# Mutating a minibinder against a MarR family regulator

The target is a MarR family DNA-binding transcriptional regulator from Pseudomonadota.

Target sequence: MDYSNTSTALQESGNAATDYDVSAQVGHLLRKAYQRHLAIFGQTIGDPKLTSVQFAVLSASLRLGPSSMSDLGKATAIDAATVRGIIERLRTRELIELTTNLDDRRKSAVVLTDQGRRLVEDTTPAAQRVSDLTMNDLNDVERVAVLFLLRKLCAAESS

Starting binder: SNSQYRSLKFIASAFLETFDPKLWTEEQLEDLVDFVEGLKKVVLKYKDESPEFVKTFIKFMRELIKILKKAGPKYEKYAKKIEKLKEEFLKKI

Co-folded model of the target and the binder:
Amino acid sequence: MDYSNTSTALQESGNAATDYDVSAQVGHLLRKAYQRHLAIFGQTIGDPKLTSVQFAVLSASLRLGPSSMSDLGKATAIDAATVRGIIERLRTRELIELTTNLDDRRKSAVVLTDQGRRLVEDTTPAAQRVSDLTMNDLNDVERVAVLFLLRKLCAAESS
Amino acid sequence: SNSQYRSLKFIASAFLETFDPKLWTEEQLEDLVDFVEGLKKVVLKYKDESPEFVKTFIKFMRELIKILKKAGPKYEKYAKKIEKLKEEFLKKI
């Protein structure tokens, strides 16, 4: 695989379309790495009904405490429509509840139930193993480096 | 192990060749400090397996400090953070 052929700008060499190798591009590699993570999550998490994004929302809710759907979307990098659907599924499973603010309904907060808190606490060790298994082929120096580089690629923006 | 050392040697060399703090945001420089701290923990974990591993990490930290100090007073706080990590590392080897 020729990693030197990846580019954010067009290069003048031959026919650009036929010289473009999708499998060498960062988007393809990120997709494959994420699919590996999802497969390992499913095999490892121990709760067959719990998806990776559901865990992410529950874990963010535990860390943040009572918080809006918007704040949970930002904390998990999940778009607003998708995070609403996840929250509804978690509410149906009684893992979260929405507080009703009788003075201002626009201030409803997502709150973990006792069952939701226990589920996050019980599954977090498995989620840590998912991270270790996802990076199983990297040595410890490479694990520190790949996390650093991924953070640099994600380029945090001020909000 | 030898794979840890070879990875560090490659990564450190490539990084130092192009590192210019003036092109980095404050957030990225804080992330750099966290990166060095993560590497410190790994080198301490494997310190007895290779003297070259330890020497390479010390050299990496020294070069980062030198580059940050040369870049100007704005970058001195990051050089001091890495100097602290180096001092902690040296006490444990």

All structures and binding outcomes here are computational estimates, and none has been measured.

## 1. Phenylalanine 35 to tyrosine, lysine 45 to leucine

In the starting binder, Phe35 rests against target Val144, Ala145 and Phe148, while Lys45 forms a salt bridge with target Asp140. The calculation strongly disfavors this variant. It yields no reliable bound structure, so burying a hydroxyl and losing a charge pair are only possible causes.

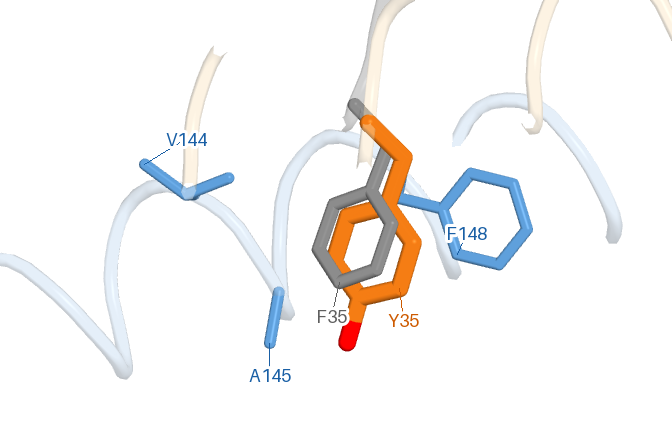
Phenylalanine 35 (gray) to tyrosine (orange), with target Val144, Ala145 and Phe148 in blue. Only one of the repeated predictions is pictured each time, with dashes for its possible hydrogen bonds; the description keeps to bonds found in a majority of the models.

## 2. Serine 7 to glutamine, phenylalanine 35 to leucine

Binder Ser7 hydrogen-bonds to target Asn139 and Glu142, and Phe35 covers the hydrophobic patch just described. Predicted affinity decreases sharply, and no dependable pose emerges. Glutamine may be too long for serine's bonds, or leucine too small to replace the ring.

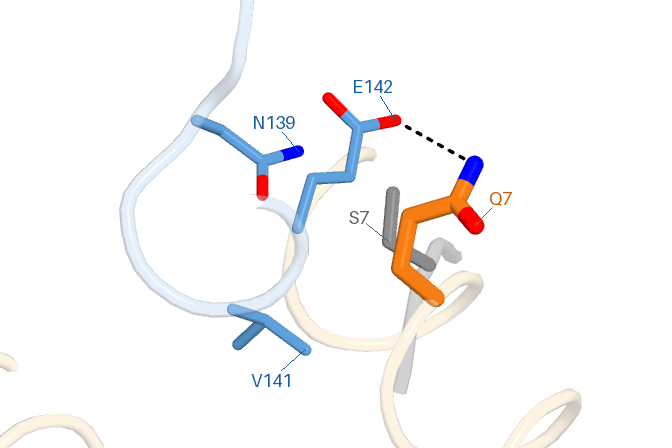
Serine 7 to glutamine, beside target Asn139, Val141 and Glu142.

## 3. Tryptophan 24 to glutamate, glutamate 27 to glutamine

Trp24, in a binder loop, lies against target Phe148 and Lys152, while Glu27 grazes target Ala156. The pair is predicted to stabilize the complex, and this variant becomes the parent sequence. Glu24 forms a salt bridge with target Lys152, and Gln27 has no consistent contact. The charge pairing plausibly helps, though neither mutation is tested alone.

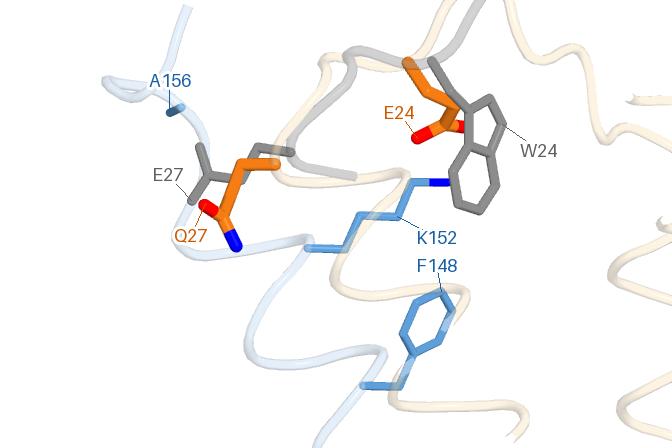
Tryptophan 24 to glutamate and glutamate 27 to glutamine, near target Phe148, Lys152 and Ala156.

## 4. Lysine 45 to arginine, phenylalanine 53 to methionine

Binder Lys45 pairs with target Asp140, and Phe53, on the third helix, touches target Val141. Predicted affinity is essentially unchanged, so the parent sequence stays. Arg45 preserves the salt bridge, Met53 only brushes Val141, and binder Ser3 gains a hydrogen bond to target Asn139. Either positive side chain appears acceptable at 45.

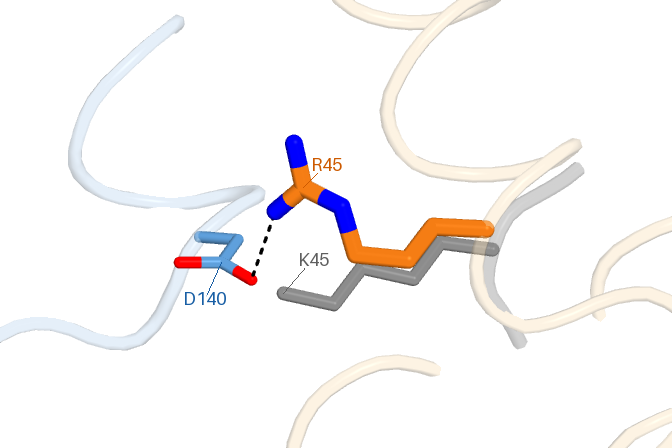
Lysine 45 to arginine, beside target Asp140.

## 5. Leucine 39 to tyrosine, phenylalanine 53 to leucine

Binder Leu39, on the second helix, meets target Val144, and Phe53 meets target Val141. By the model, this variant is far less likely to bind. Without a trustworthy pose, crowding by the tyrosine ring is only a guess.

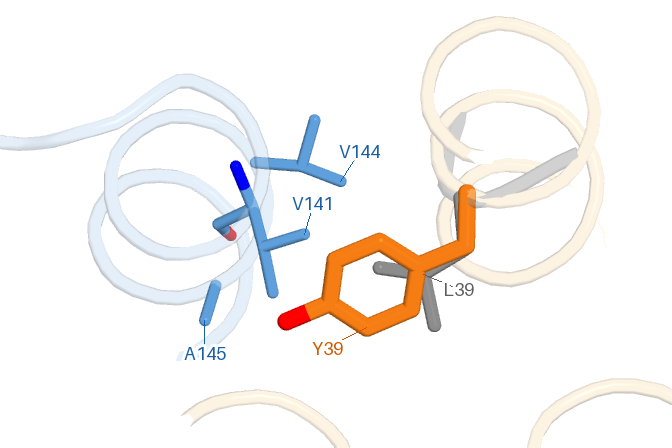
Leucine 39 to tyrosine, overlaid on the parent's pose, with target Val141, Val144 and Ala145.

## 6. Glutamine 4 to threonine, leucine 8 to tryptophan

On the binder's first helix, Gln4 hydrogen-bonds to the backbone of target Asp140 and Val141, and Leu8 lightly touches Val141. The result is much inferior by the score. Both new residues contact Val141, but the backbone bonds disappear and binder Ser7 loses its contact with that valine. Threonine probably cannot reach the backbone, and tryptophan's bulk may add strain.

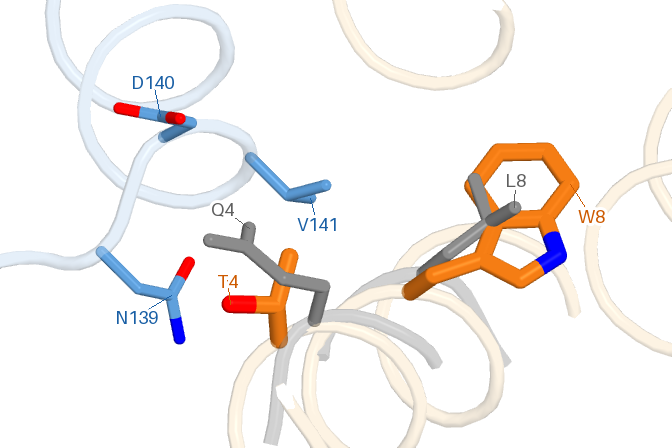
Glutamine 4 to threonine and leucine 8 to tryptophan, near target Asn139, Asp140 and Val141.

## 7. Phenylalanine 35 to tyrosine, tyrosine 46 to phenylalanine

Binder Phe35 occupies the hydrophobic patch, while Tyr46 leans on target Asp140 and hydrogen-bonds to it. These mutations are predicted to destabilize the complex greatly, and the binder cannot be placed reliably. Both Tyr35 variants fare badly, suggesting that the patch dislikes a hydroxyl, but each also removes a polar partner of Asp140.

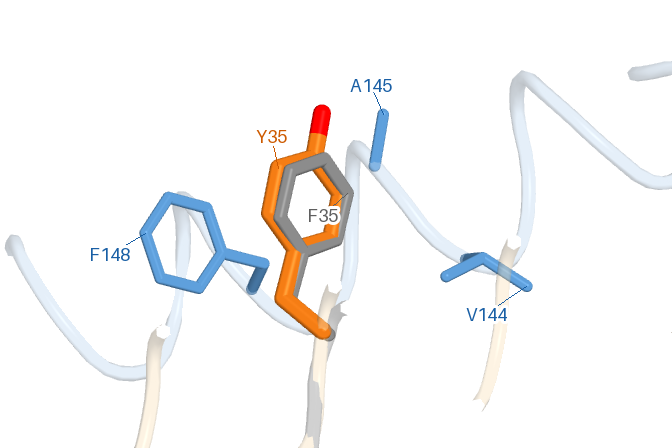
Phenylalanine 35 to tyrosine, facing target Val144, Ala145 and Phe148.

## 8. Glutamine 4 to asparagine, phenylalanine 53 to methionine

Binder Gln4 bonds to the target backbone at Asp140 and Val141, and Phe53 contacts Val141. The calculation favors this variant, which becomes the parent sequence. Asn4 keeps both bonds, Met53 scarcely reaches Val141, and binder Ser3 again gains its bond to target Asn139. Since Met53 also appears in the neutral variant 4, the shorter amide may be what helps, perhaps by making the same bonds with less flexibility.

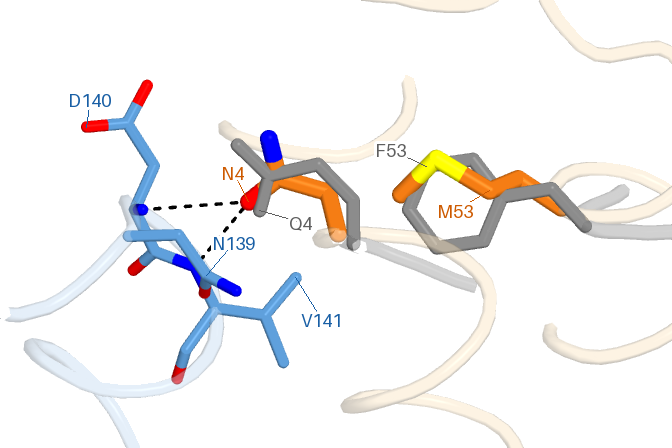
Glutamine 4 to asparagine and phenylalanine 53 to methionine, with target Asn139, Asp140 and Val141.

## 9. Glutamine 28 to asparagine, aspartate 31 to leucine

On the binder's second helix, Gln28 skims target Lys152 and Ala155, and Asp31 sits against target Phe148. Predicted affinity increases, and both mutations are carried forward. Leu31 contacts target Phe148, Arg151 and Lys152, Asn28 settles against Lys152, and binder Gln27 now reaches Ala155. Leucine probably suits an aromatic ring and the hydrocarbon stems of basic residues better than a carboxylate does, though Asn28 may contribute.

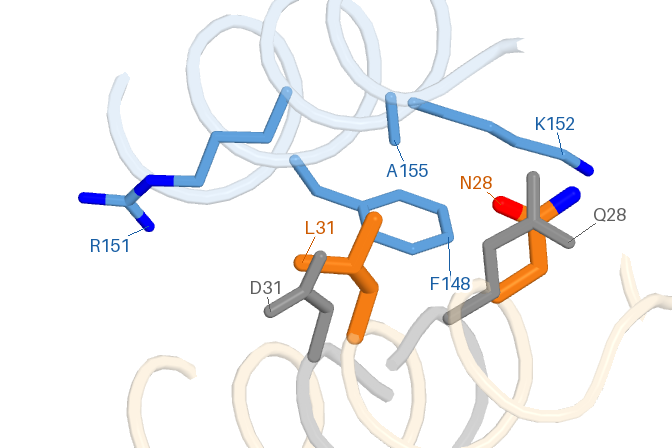
Aspartate 31 to leucine and glutamine 28 to asparagine, near target Phe148, Arg151, Lys152 and Ala155.

## 10. Serine 7 to phenylalanine, leucine 8 to tryptophan

Both binder residues touch target Val141, and Ser7 also bonds to target Asn139 and Glu142. The model finds binding much less likely. Phe7 has no lasting contact, Trp8 lies against Glu142, and binder Ser3 and Asn4 lose hydrogen bonds to target Asn139 and Asp140. The two large rings seem to displace the first helix.

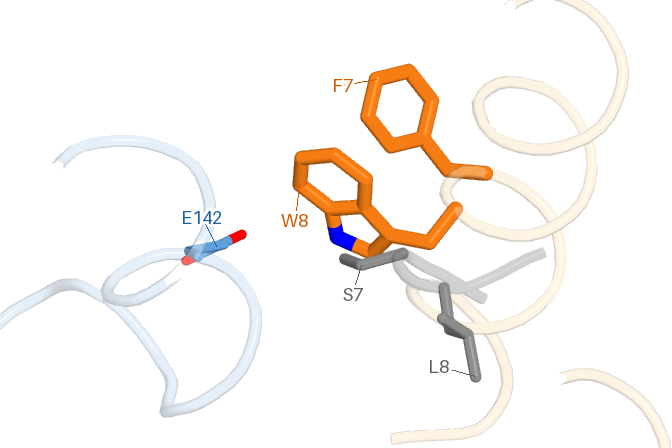
Serine 7 to phenylalanine and leucine 8 to tryptophan near target Glu142, with the parent overlaid on the new pose.

## 11. Isoleucine 11 to serine, leucine 39 to methionine

Binder Ile11 grazes target Val141 and Ala145, while Leu39 contacts target Val144. This variant is inferior by the score. Met39 reaches both valines, but Ser11 makes no stable contact and binder Phe15 loses target Phe148. Ile11 may support the surrounding packing more than its light contacts suggest.

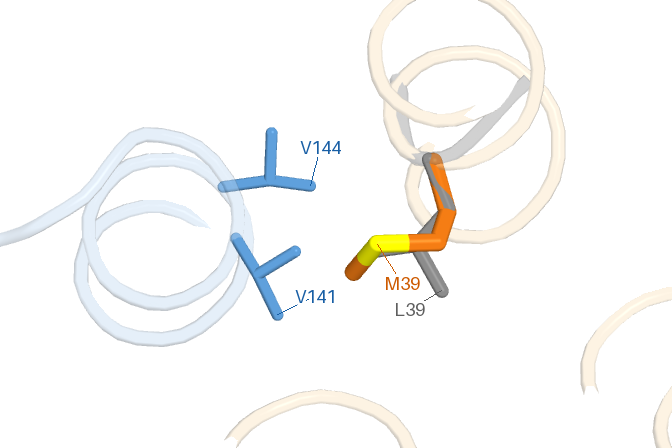
Leucine 39 to methionine, beside target Val141 and Val144.

## 12. Leucine 8 to tyrosine, leucine 39 to phenylalanine

These binder leucines rest on target Val141 and Val144, respectively. Predicted affinity falls steeply. Yet Tyr8 retains Val141, Phe39 touches both valines, and binder Ile11 gains target Ala145. The contacts do not explain the drop, although the rings may fit poorly in spaces suited to leucine.

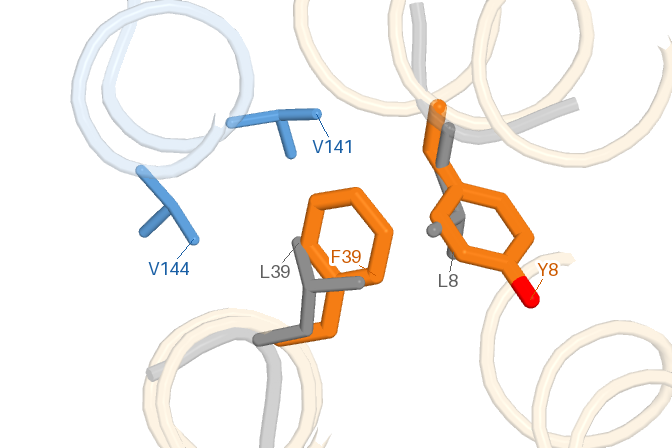
Leucine 39 to phenylalanine and leucine 8 to tyrosine, with target Val141 and Val144.

## 13. Glutamine 27 to histidine, leucine 32 to phenylalanine

Binder Gln27 contacts target Ala155, and Leu32 just reaches target Phe148. The calculation has no real preference, so the parent sequence is retained. His27 keeps Ala155 and Phe32 meets Phe148, while binder Leu31 loses target Lys152. The gain and loss may cancel.

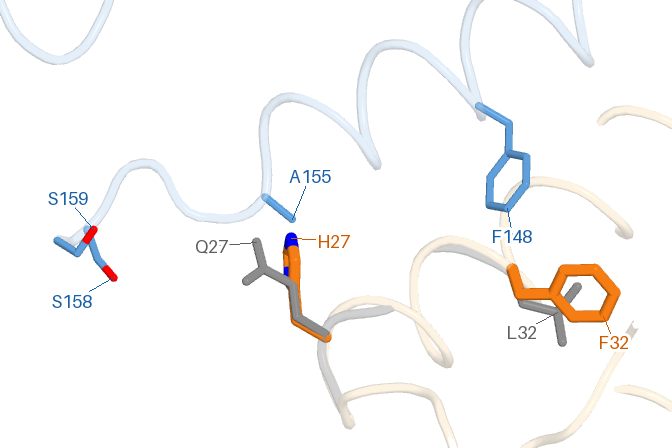
Glutamine 27 to histidine and leucine 32 to phenylalanine, near target Phe148, Ala155, Ser158 and Ser159.

## 14. Phenylalanine 35 to isoleucine, leucine 39 to phenylalanine

Binder Phe35 spans target Val144, Ala145 and Phe148, with Leu39 one turn along on Val144. The variant is heavily disfavored by the calculation. Ile35 misses Ala145 and binder Phe15 loses Phe148, although Phe39 adds target Val141 and binder Asp34 gains a salt bridge with target Arg151. A ring at 39 apparently cannot substitute for one at 35.

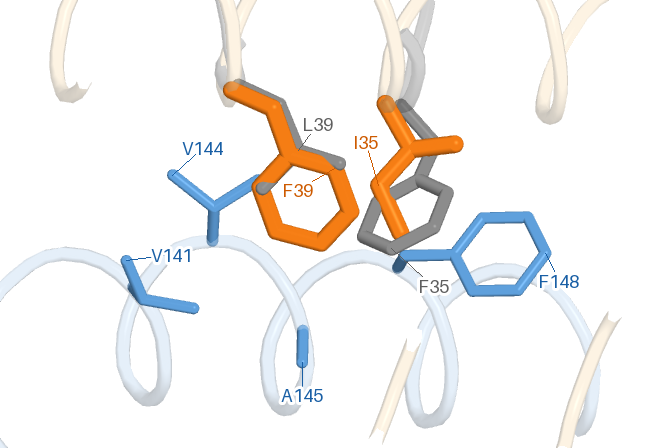
Phenylalanine 35 to isoleucine and leucine 39 to phenylalanine, with target Val141, Val144, Ala145 and Phe148.

## 15. Phenylalanine 15 to isoleucine, glutamine 27 to tryptophan

Binder Phe15 touches target Phe148, and Gln27 touches target Ala155. By the model, binding is about as likely as before, and neither mutation is kept. Ile15 lacks a consistent contact, while Trp27 lies against target Ser158. Both positions seem tolerant, unless their effects offset each other.

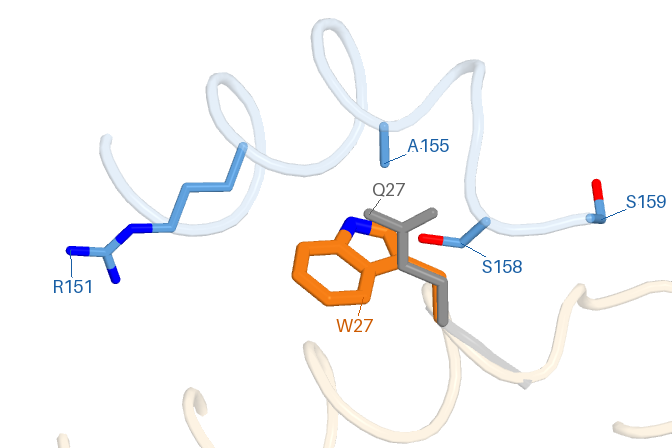
Glutamine 27 to tryptophan, near target Arg151, Ala155, Ser158 and Ser159.

## 16. Asparagine 4 to tyrosine, leucine 31 to aspartate

Binder Asn4 bonds to the target backbone, while Leu31 contacts target Phe148, Arg151 and Lys152. A large destabilization of the complex is predicted. Tyr4 loses the backbone bonds, Asp31 retains only Phe148, and binder Leu8 and Gln27 lose target Val141 and Ala155, respectively. Both ends of the interface probably suffer.

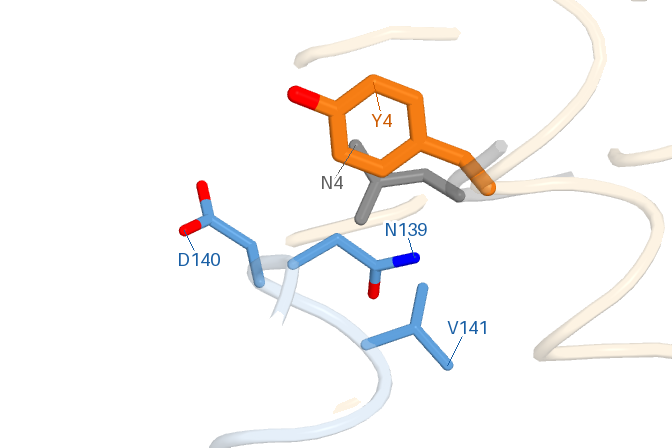
Asparagine 4 to tyrosine, beside target Asn139, Asp140 and Val141.

## What this target wants from a binder

The best design is variant 9, which combines its own mutations with those of variants 3 and 8. Its predicted affinity is far above that of the starting binder.

Final sequence: SNSNYRSLKFIASAFLETFDPKLETEQNLELLVDFVEGLKKVVLKYKDESPEMVKTFIKFMRELIKILKKAGPKYEKYAKKIEKLKEEFLKKI

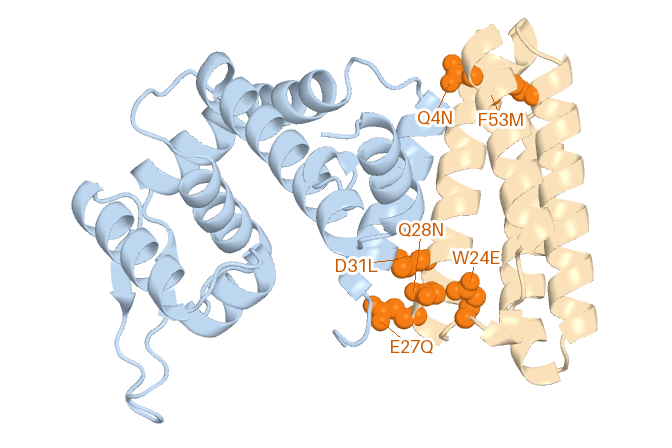
The final complex, with the target pale blue, the binder pale orange and the mutated side chains as orange spheres.

Because mutations come in pairs, preferences at single positions are inferences. Around target Asn139 to Glu142, the predictions favor compact hydrogen-bonding side chains: an amide at binder position 4, preferably asparagine, and serine at 7. They also favor flanking target Asp140 with a positive charge at 45 and tyrosine at 46.

Along target Val141, Val144, Ala145 and Phe148, the favored binder has phenylalanine at 35 and leucines at 8, 31 and 39, with glutamate at 24 pairing with nearby target Lys152. Binder position 27 appears permissive.

The calculation disfavors variants that put aromatic rings at binder positions 4, 7, 8 or 39, replace Phe35, or remove a polar partner of target Asp140, even where new contacts appear.